The target is a TPR-repeat-containing protein from Clostridium.

Target sequence: MGKNEEAKEAYKEAIKKYNFLIIKYPYDVKLNFFKANCLRDIEDYEKAEELYEYIIDLDNDALEVYLMRARNRISLNKYEAAKEDLNTVIKLNPAYRKVIELDEQLKEFLSGKSESCYR

Starting antibody Fv, with heavy (HC) and light (LC) chains each numbered sequentially: VH: EVQLVESGGGLVQPGKSLKLSCEASGFDFSRDWMHWVRQAPGRGLESVAYISGSGRPTKYADAVKGRFTVSRDNAKNLLFLQMNILKSEDTAMYYCARGRGNLDYWGQGTMVTVSS VL: DIQMTQSPSSLPASLGDRVTINCQASQDLYNDLNWYQQKPGKAPKLLIYYADRLEDGVPSRFSGSGSGRDSSFTISSLESEDIGSYYCQQNHGPLVTFGPGTKLEIK

Co-folded model of the target and the binder:
Amino acid sequence: MGKNEEAKEAYKEAIKKYNFLIIKYPYDVKLNFFKANCLRDIEDYEKAEELYEYIIDLDNDALEVYLMRARNRISLNKYEAAKEDLNTVIKLNPAYRKVIELDEQLKEFLSGKSESCYR
Amino acid sequence: EVQLVESGGGLVQPGKSLKLSCEASGFDFSRDWMHWVRQAPGRGLESVAYISGSGRPTKYADAVKGRFTVSRDNAKNLLFLQMNILKSEDTAMYYCARGRGNLDYWGQGTMVTVSS
Amino acid sequence: DIQMTQSPSSLPASLGDRVTINCQASQDLYNDLNWYQQKPGKAPKLLIYYADRLEDGVPSRFSGSGSGRDSSFTISSLESEDIGSYYCQQNHGPLVTFGPGTKLEIK
């Protein structure tokens, strides 16, 4: 089994473990977020999307979750939806515009109307 | 006690519309994802749609895309299924169920018959 | 959509028999697989979730196993109240889907 396949098997085992932990703590934002990130890392973007949406339904101020959902949406070719998430991140904390501008993947999806936080 | 009660079923002609409701009680409805699952007479279970707690994320089975709309009113603890352009193959018992895919509670269903 | 199959489609069995129902998925489900019982005229009831976890109040004679694409459901000793239809269901894809069902009958 190659190195990439060994990493995928490790993520699959982690996902199963998170499933059991989430039974006990179904509303725990961190547990659901870790599971969603594992799903994204093995390129199960559709299931990861569902889980990011669940977490945001629980906590609509979860800034880091909006960021990861934006990345996931880019992988799903949902570019306008990803832009909406990045706008939400900046609305929640305007300092994140600089973080997004330094990100090679995300910077292309910034809103053209607000290029800085000076407003 | 958890309760899910479907209503709005009945006899309807092909091409017409019908709106189903599911009234929820006994749990925090706004946190739970909700599903519509149908079962044609003598047939198996078929997922129709789901809707997230906030109501924004929805998904539909291919057979109903563009014809059915799932929605919810969290202030009233109501789940809805708007069924447009009904076909004879839509004839089924329609259940609402709660859960994030582990559907741990189901209503008793409401029957929809599409016949001329 | 994730396609689900079940075998057998119909299963006559005697009281006290060990009964096994198999389920296959078109892709790896990990442990995102559930089992439901539906008695005639009733709504389905969740028995097993995450492949091998027993729902509260479900008798211990019911069990599930497997992961990935292949799963099974077992009744260790069939009782008369176990008559009905059994469905596997994937909880991995965006929309859940069910296997076609297995009708369990006392012969």

All structures and binding outcomes here are computational predictions, and none has been measured.

Problem: The starting antibody has no reliable placement on the target, so HC Ser54 in CDR-H2 has no assignable contacts. What does HC p.Ser54Ile do?

Solution: The predicted effect is neutral. Placement remains uncertain with the larger, hydrophobic side chain, and the starting antibody stays the working design.

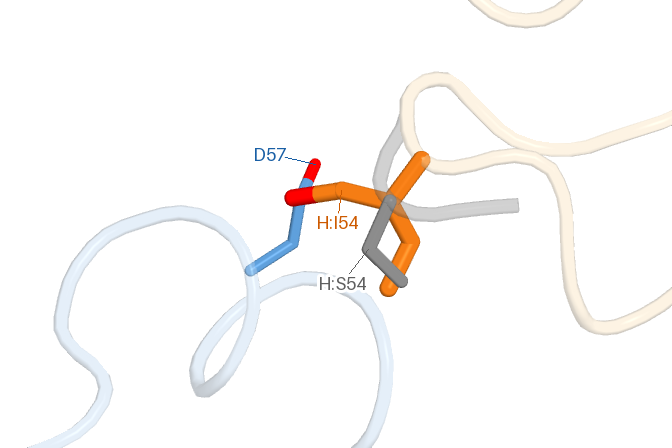
HC p.Ser54Ile with target Asp57; close-ups show the old side chain in gray, the new in orange and target residues in blue. Only one of the repeated predictions is pictured each time, with dashes for its possible hydrogen bonds; the text counts only contacts that most of the models share.

Problem: HC Arg100 in CDR-H3 likewise has no assignable partner. What follows from HC p.Arg100Leu?

Solution: The modelled interaction gets stronger, and the edit is kept. The antibody now has a defined pose, with HC Leu100 against target Tyr54. A compact hydrophobic side chain probably fits this aromatic surface better than a long, charged one.

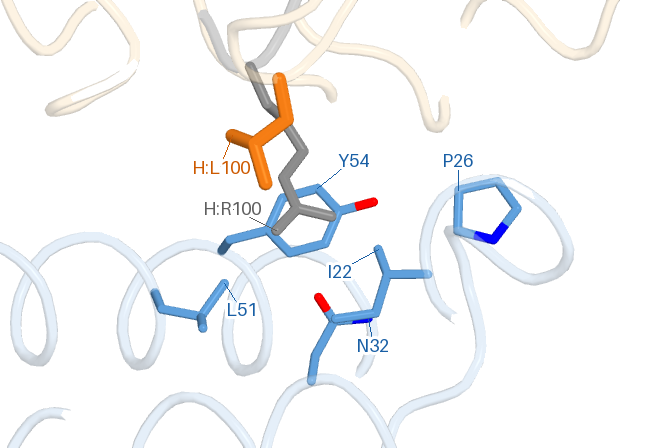
HC p.Arg100Leu with target residues including Leu51 and Tyr54.

Problem: LC Tyr49, a framework residue, rests against target Ile23. How does LC p.Tyr49Gln fare?

Solution: The predicted effect is strongly positive, and the edit joins the working design. Glutamine keeps the same partner, while HC Trp33 gains contact with target Glu53 and a hydrogen bond to target Asp57, and HC Leu100 reaches target Glu50. Removing the bulky ring may let the heavy chain settle closer.

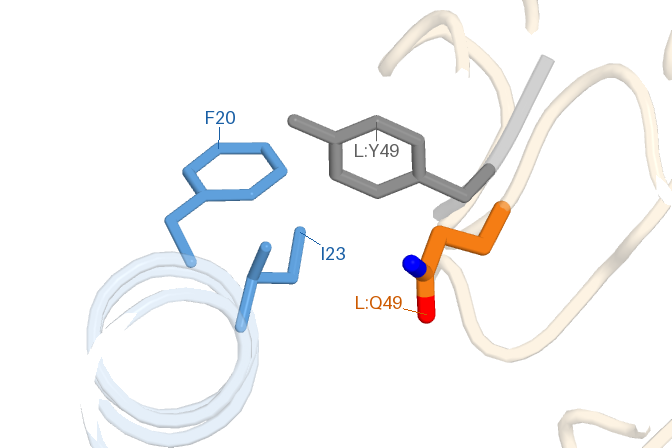
LC p.Tyr49Gln beside target Phe20 and Ile23.

Problem: HC Ser52 in CDR-H2 only grazes target Asp57. What happens with HC p.Ser52Val?

Solution: The modelled interaction gets weaker, so serine stays. Valine makes fuller contact with target Asp57, but may shield its carboxylate from water without offering a hydrogen bond.

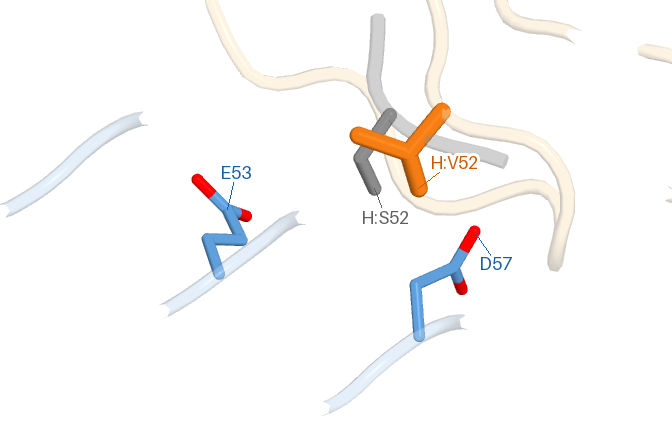
HC p.Ser52Val beside target Glu53 and Asp57.

Problem: LC Asp32 in CDR-L1 hydrogen-bonds to target Asn19, and LC Arg53 in CDR-L2 lies against target Phe20 and Ile23. What do LC p.Asp32Tyr and LC p.Arg53Phe do together?

Solution: The prediction hardly moves, and neither is kept. LC Tyr32 contacts target Leu39 and Lys47, while LC Phe53 retains arginine's partners. Hydrogen bonds form from HC Ser52 to target Asp57 and from LC Tyr50 to target Lys35. However, LC Asp28 loses its salt bridge to target Lys12, and LC Asn31 releases target Lys16 and Asn19. The gains and losses may cancel.

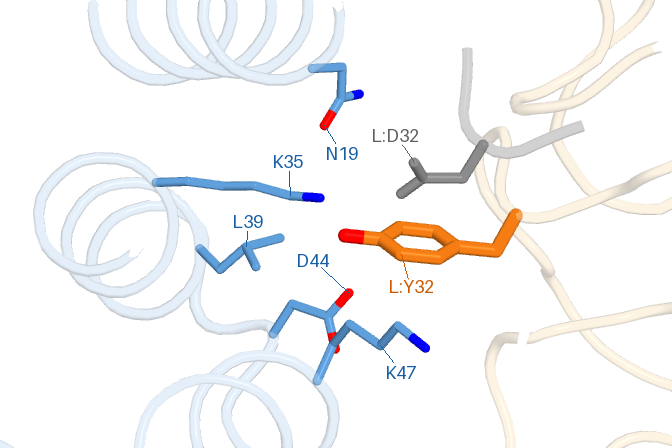
LC p.Asp32Tyr with target residues including Asn19, Leu39 and Lys47.

Problem: HC Pro57 in CDR-H2 touches target Glu53. What is the effect of HC p.Pro57Arg?

Solution: The modelled interaction strengthens, making this the working design. HC Arg57 lies along target Glu50 and Glu53, forming a salt bridge with the latter, and HC Arg56 gains one with target Asp57. Positive charge appears to complement this acidic helix face.

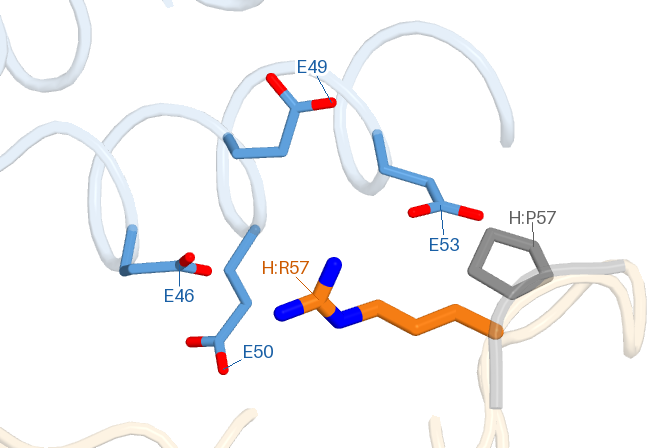
HC p.Pro57Arg with target Glu46, Glu49, Glu50 and Glu53.

Problem: LC Tyr50 in CDR-L2 sits against target Asn19, Phe20 and Ile23. How does a design with LC p.Tyr50Asp compare?

Solution: The predicted effect is negative, and tyrosine stays. Aspartate merely brushes target Asn19, and the pose shifts. HC Trp33 loses its contacts with target Glu50 and Asp57, and HC Arg56 trades its salt bridge for a hydrogen bond to the target backbone. New contacts elsewhere apparently cannot replace the ring's coverage of a largely hydrophobic patch.

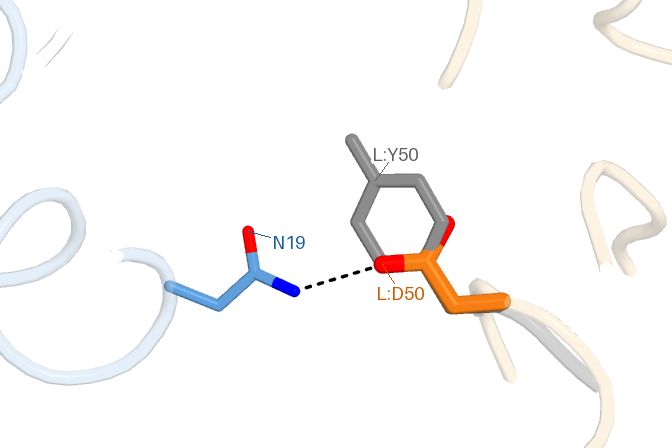
LC p.Tyr50Asp near target Asn19, with the old binder overlaid on the new pose.

Problem: LC Gly93 in CDR-L3 makes faint contact with target Lys47. What does LC p.Gly93Leu bring?

Solution: The modelled interaction weakens, so the edit is dropped. Leucine meets target Glu46 and Lys47, and hydrogen bonds appear elsewhere, but HC Trp33 loses target Glu53. Hydrophobic bulk may suit these charged neighbours poorly, or the loop may need glycine's flexibility.

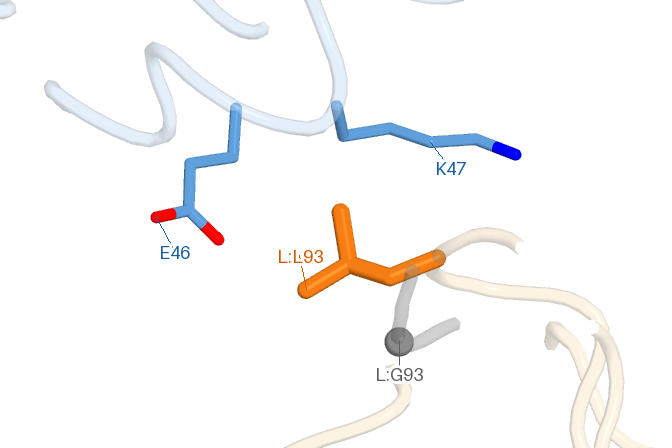
LC p.Gly93Leu beside target Glu46 and Lys47.

Problem: LC Arg53 still contacts target Phe20 and Ile23. What about LC p.Arg53His?

Solution: The predicted effect is neutral, and arginine remains. Histidine keeps only target Ile23, suggesting that this position tolerates different side chains that reach that residue.

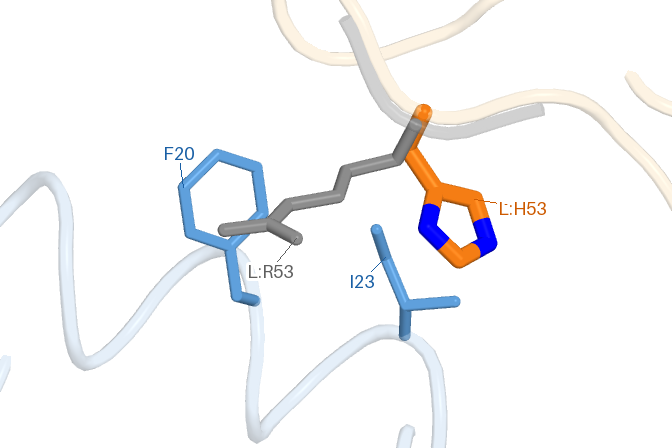
LC p.Arg53His beside target Phe20 and Ile23.

Problem: LC His92 in CDR-L3 hydrogen-bonds to target Asp44. How does LC p.His92Phe fare?

Solution: This design has a weaker modelled interaction and is set aside. Phenylalanine still touches target Asp44, but its ring cannot donate a hydrogen bond, which likely explains the cost.

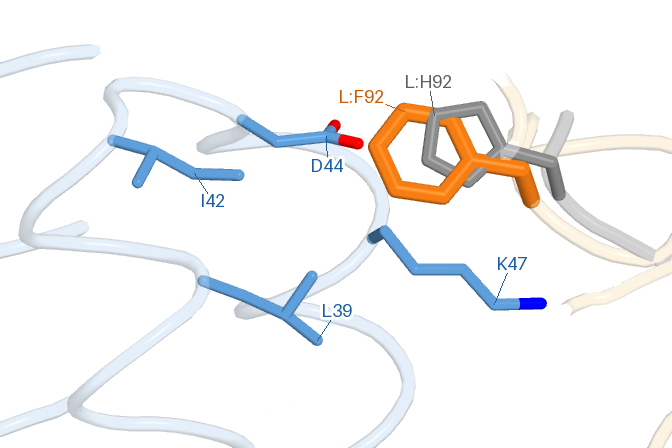
LC p.His92Phe with target Leu39, Ile42, Asp44 and Lys47.

Problem: Neither HC Gly101 in CDR-H3 nor LC Leu29 in CDR-L1 consistently touches the target. What results from HC p.Gly101Ser with LC p.Leu29Asp?

Solution: The predicted effect is negative, and both are dropped. HC Ser101 finds no steady partner, and LC Asp29 skims target Lys47. LC Asp32 gains a salt bridge to that lysine, while HC Trp33 loses target Glu50. This design alone cannot show which edit is responsible.

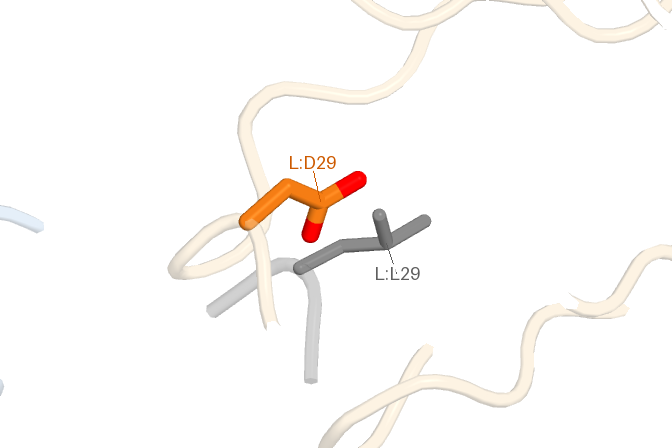
LC p.Leu29Asp, with no target residue close enough to draw.

Problem: HC Gly101 has no regular target partner in the working design. What does HC p.Gly101Ser do alone?

Solution: The modelled interaction gets much weaker, so glycine stays. Serine lightly touches target Lys47 and Glu50, but HC Trp33 loses target Glu50 and its hydrogen bond to target Asp57, and LC Arg53 loses target Ile23. Glycine may permit a loop shape that seats both chains. In the paired design, LC p.Leu29Asp apparently softened the damage.

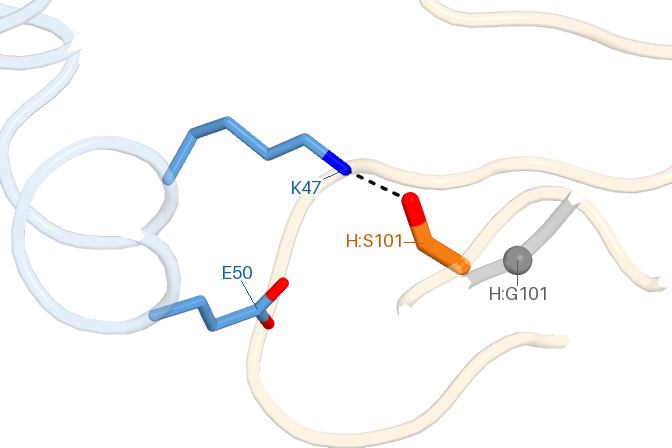
HC p.Gly101Ser beside target Lys47 and Glu50.

Problem: LC Tyr30 in CDR-L1 contacts target Lys12 and Ile42, while LC Tyr50 covers target Asn19, Phe20 and Ile23. What happens when LC p.Tyr30Leu accompanies LC p.Tyr50Asp?

Solution: Together they have a negative predicted effect, and the working design stands. LC Leu30 meets target Asp44, and LC Asp50 scarcely reaches target Asn19. Hydrogen bonds from HC Trp33 to target Asp57 and from the LC Asn91 backbone to target Lys47 disappear. LC p.Tyr50Asp, already unfavourable alone, is the likelier cause.

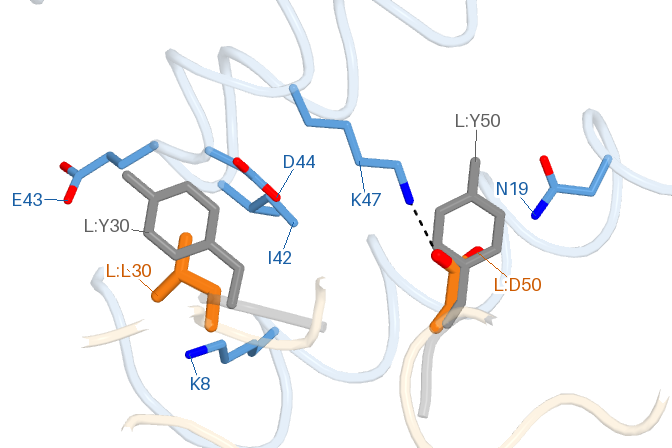
LC p.Tyr30Leu and LC p.Tyr50Asp with target residues including Asn19, Ile42 and Asp44, the old binder overlaid on the new pose.

Problem: Next to LC Tyr30, which touches target Lys12 and Ile42, LC Asn31 contacts target Lys16 and hydrogen-bonds to target Asn19. How do LC p.Tyr30Leu and LC p.Asn31Asp fare together?

Solution: The modelled interaction gets stronger, and both are carried forward. LC Leu30 retains target Lys12, while LC Asp31 only brushes target Lys16 and Asn19. These sparser contacts do not explain the gain, and neither edit can be credited alone.

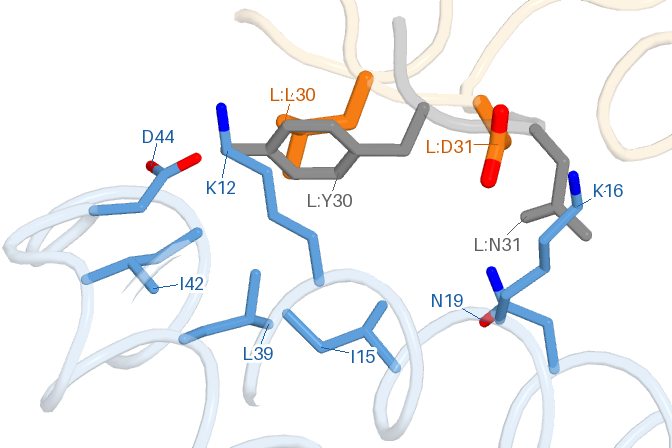
LC p.Tyr30Leu and LC p.Asn31Asp with target residues including Lys12, Lys16, Asn19 and Ile42.

Problem: HC Asp32 in CDR-H1 touches and hydrogen-bonds to target Tyr27, while LC Asp31 grazes target Lys16 and Asn19. What follows from HC p.Asp32Phe with LC p.Asp31Phe?

Solution: The predicted effect is negative, so both aspartates stay. HC Phe32 meets target Tyr27 without the hydrogen bond, and LC Phe31 leans on target Lys16. HC Trp33 loses target Glu50 and Asp57, and HC Arg57 fits less closely against target Glu53. Lost heavy-chain contacts may explain the result, though the edits are not separated.

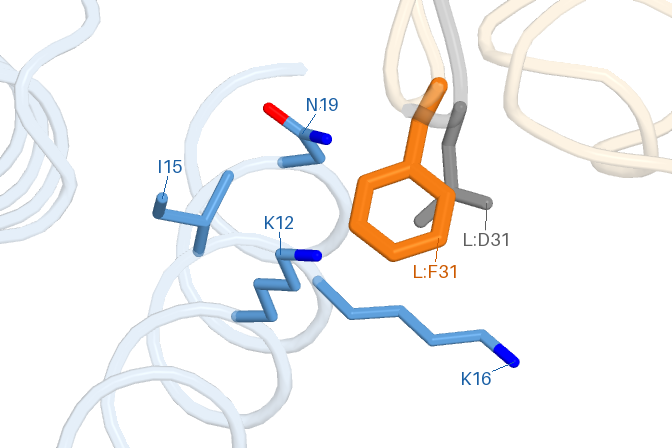
LC p.Asp31Phe with target Lys12, Ile15, Lys16 and Asn19.

Problem: LC Asp31 remains in marginal contact with target Lys16 and Asn19. What does LC p.Asp31Tyr do?

Solution: The modelled interaction is essentially unchanged, and aspartate remains. Tyrosine rests on target Ile15 and Lys16, and LC Leu30 also reaches that isoleucine. Negative charge therefore seems dispensable here, and the tolerance for a ring points tentatively to HC p.Asp32Phe as the previous design's liability.

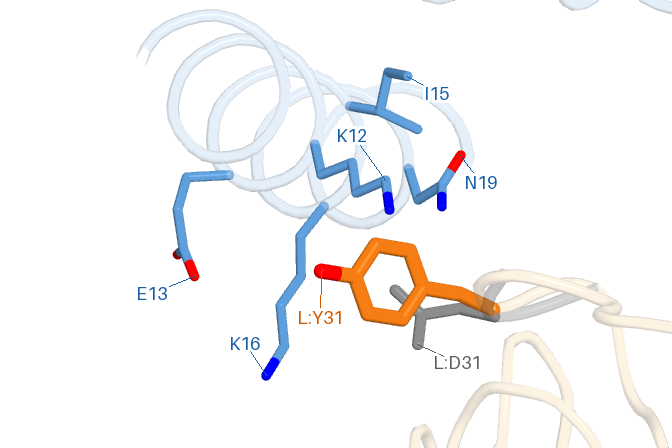
LC p.Asp31Tyr with target residues including Ile15, Lys16 and Asn19.

Problem: HC Ser54 now hydrogen-bonds to target Asp57 through both backbone and side chain. How does HC p.Ser54Arg compare?

Solution: The predicted effect is neutral, so serine stays. Arginine contacts target Asp57 and Asn60 and hydrogen-bonds to the former's backbone. HC Arg56 exchanges its salt bridge with target Asp57 for a hydrogen bond to target Asn60. Overall, the rearrangement looks like an even trade.

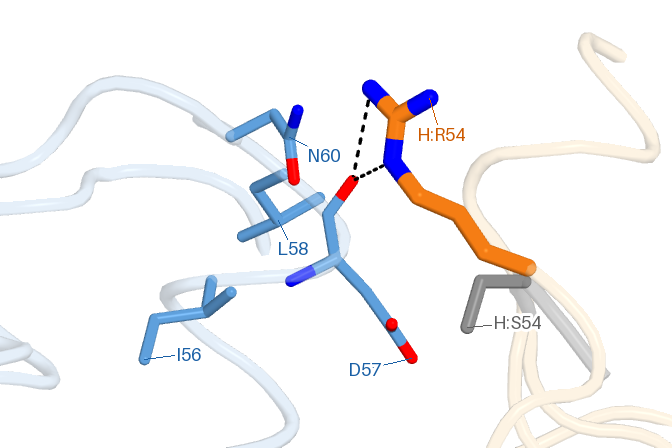
HC p.Ser54Arg with target Ile56, Asp57, Leu58 and Asn60.

The best design carries HC p.Pro57Arg, HC p.Arg100Leu, LC p.Tyr30Leu, LC p.Asn31Asp and LC p.Tyr49Gln. Its modelled interaction is much stronger than the starting antibody's, and its interface is confidently predicted.

Final sequences: VH: EVQLVESGGGLVQPGKSLKLSCEASGFDFSRDWMHWVRQAPGRGLESVAYISGSGRRTKYADAVKGRFTVSRDNAKNLLFLQMNILKSEDTAMYYCARGLGNLDYWGQGTMVTVSS VL: DIQMTQSPSSLPASLGDRVTINCQASQDLLDDLNWYQQKPGKAPKLLIQYADRLEDGVPSRFSGSGSGRDSSFTISSLESEDIGSYYCQQNHGPLVTFGPGTKLEIK

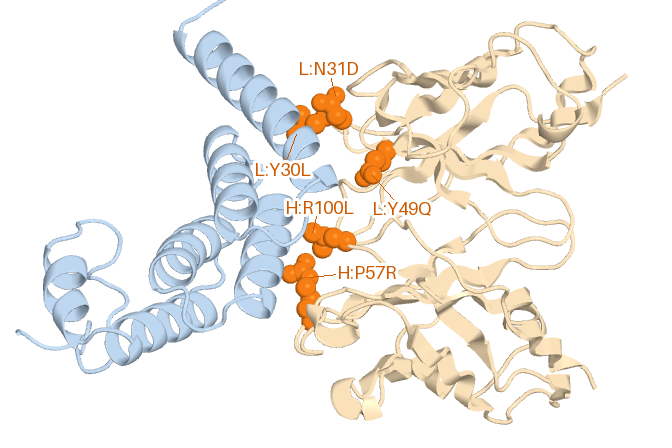
The final complex, with the target pale blue, the binder pale orange and side chains that differ from the start as orange spheres.

For this target, the predictions favor positive charges and hydrogen-bond donors along the acidic helix bearing target Glu50, Glu53 and Asp57. HC Arg56 and Arg57 supply salt bridges, while HC Trp33, HC Ser54 and the HC Gly53 backbone bond to target Asp57. Nearby, target Tyr54 suits the hydrophobic surfaces of HC Leu100 and Trp33.

At target Phe20 and Ile23, they favor aromatic LC Tyr50 beside the slimmer LC Gln49, with more latitude at LC position 53. Polar contacts complete the interface: HC Asp32 with target Tyr27, LC Asn91 with target Lys47, and LC His92 with target Asp44. LC Leu30 and Asp31 are favored as a pair, though tyrosine serves about as well at LC position 31.

The predictions discourage replacing HC Gly101 with even a small serine, putting aspartate at LC position 50, or setting hydrophobic side chains against charged target residues at HC position 52 and LC positions 92 and 93. Added contacts alone do not ensure a stronger modelled interaction, especially when HC Trp33 loses part of its hold.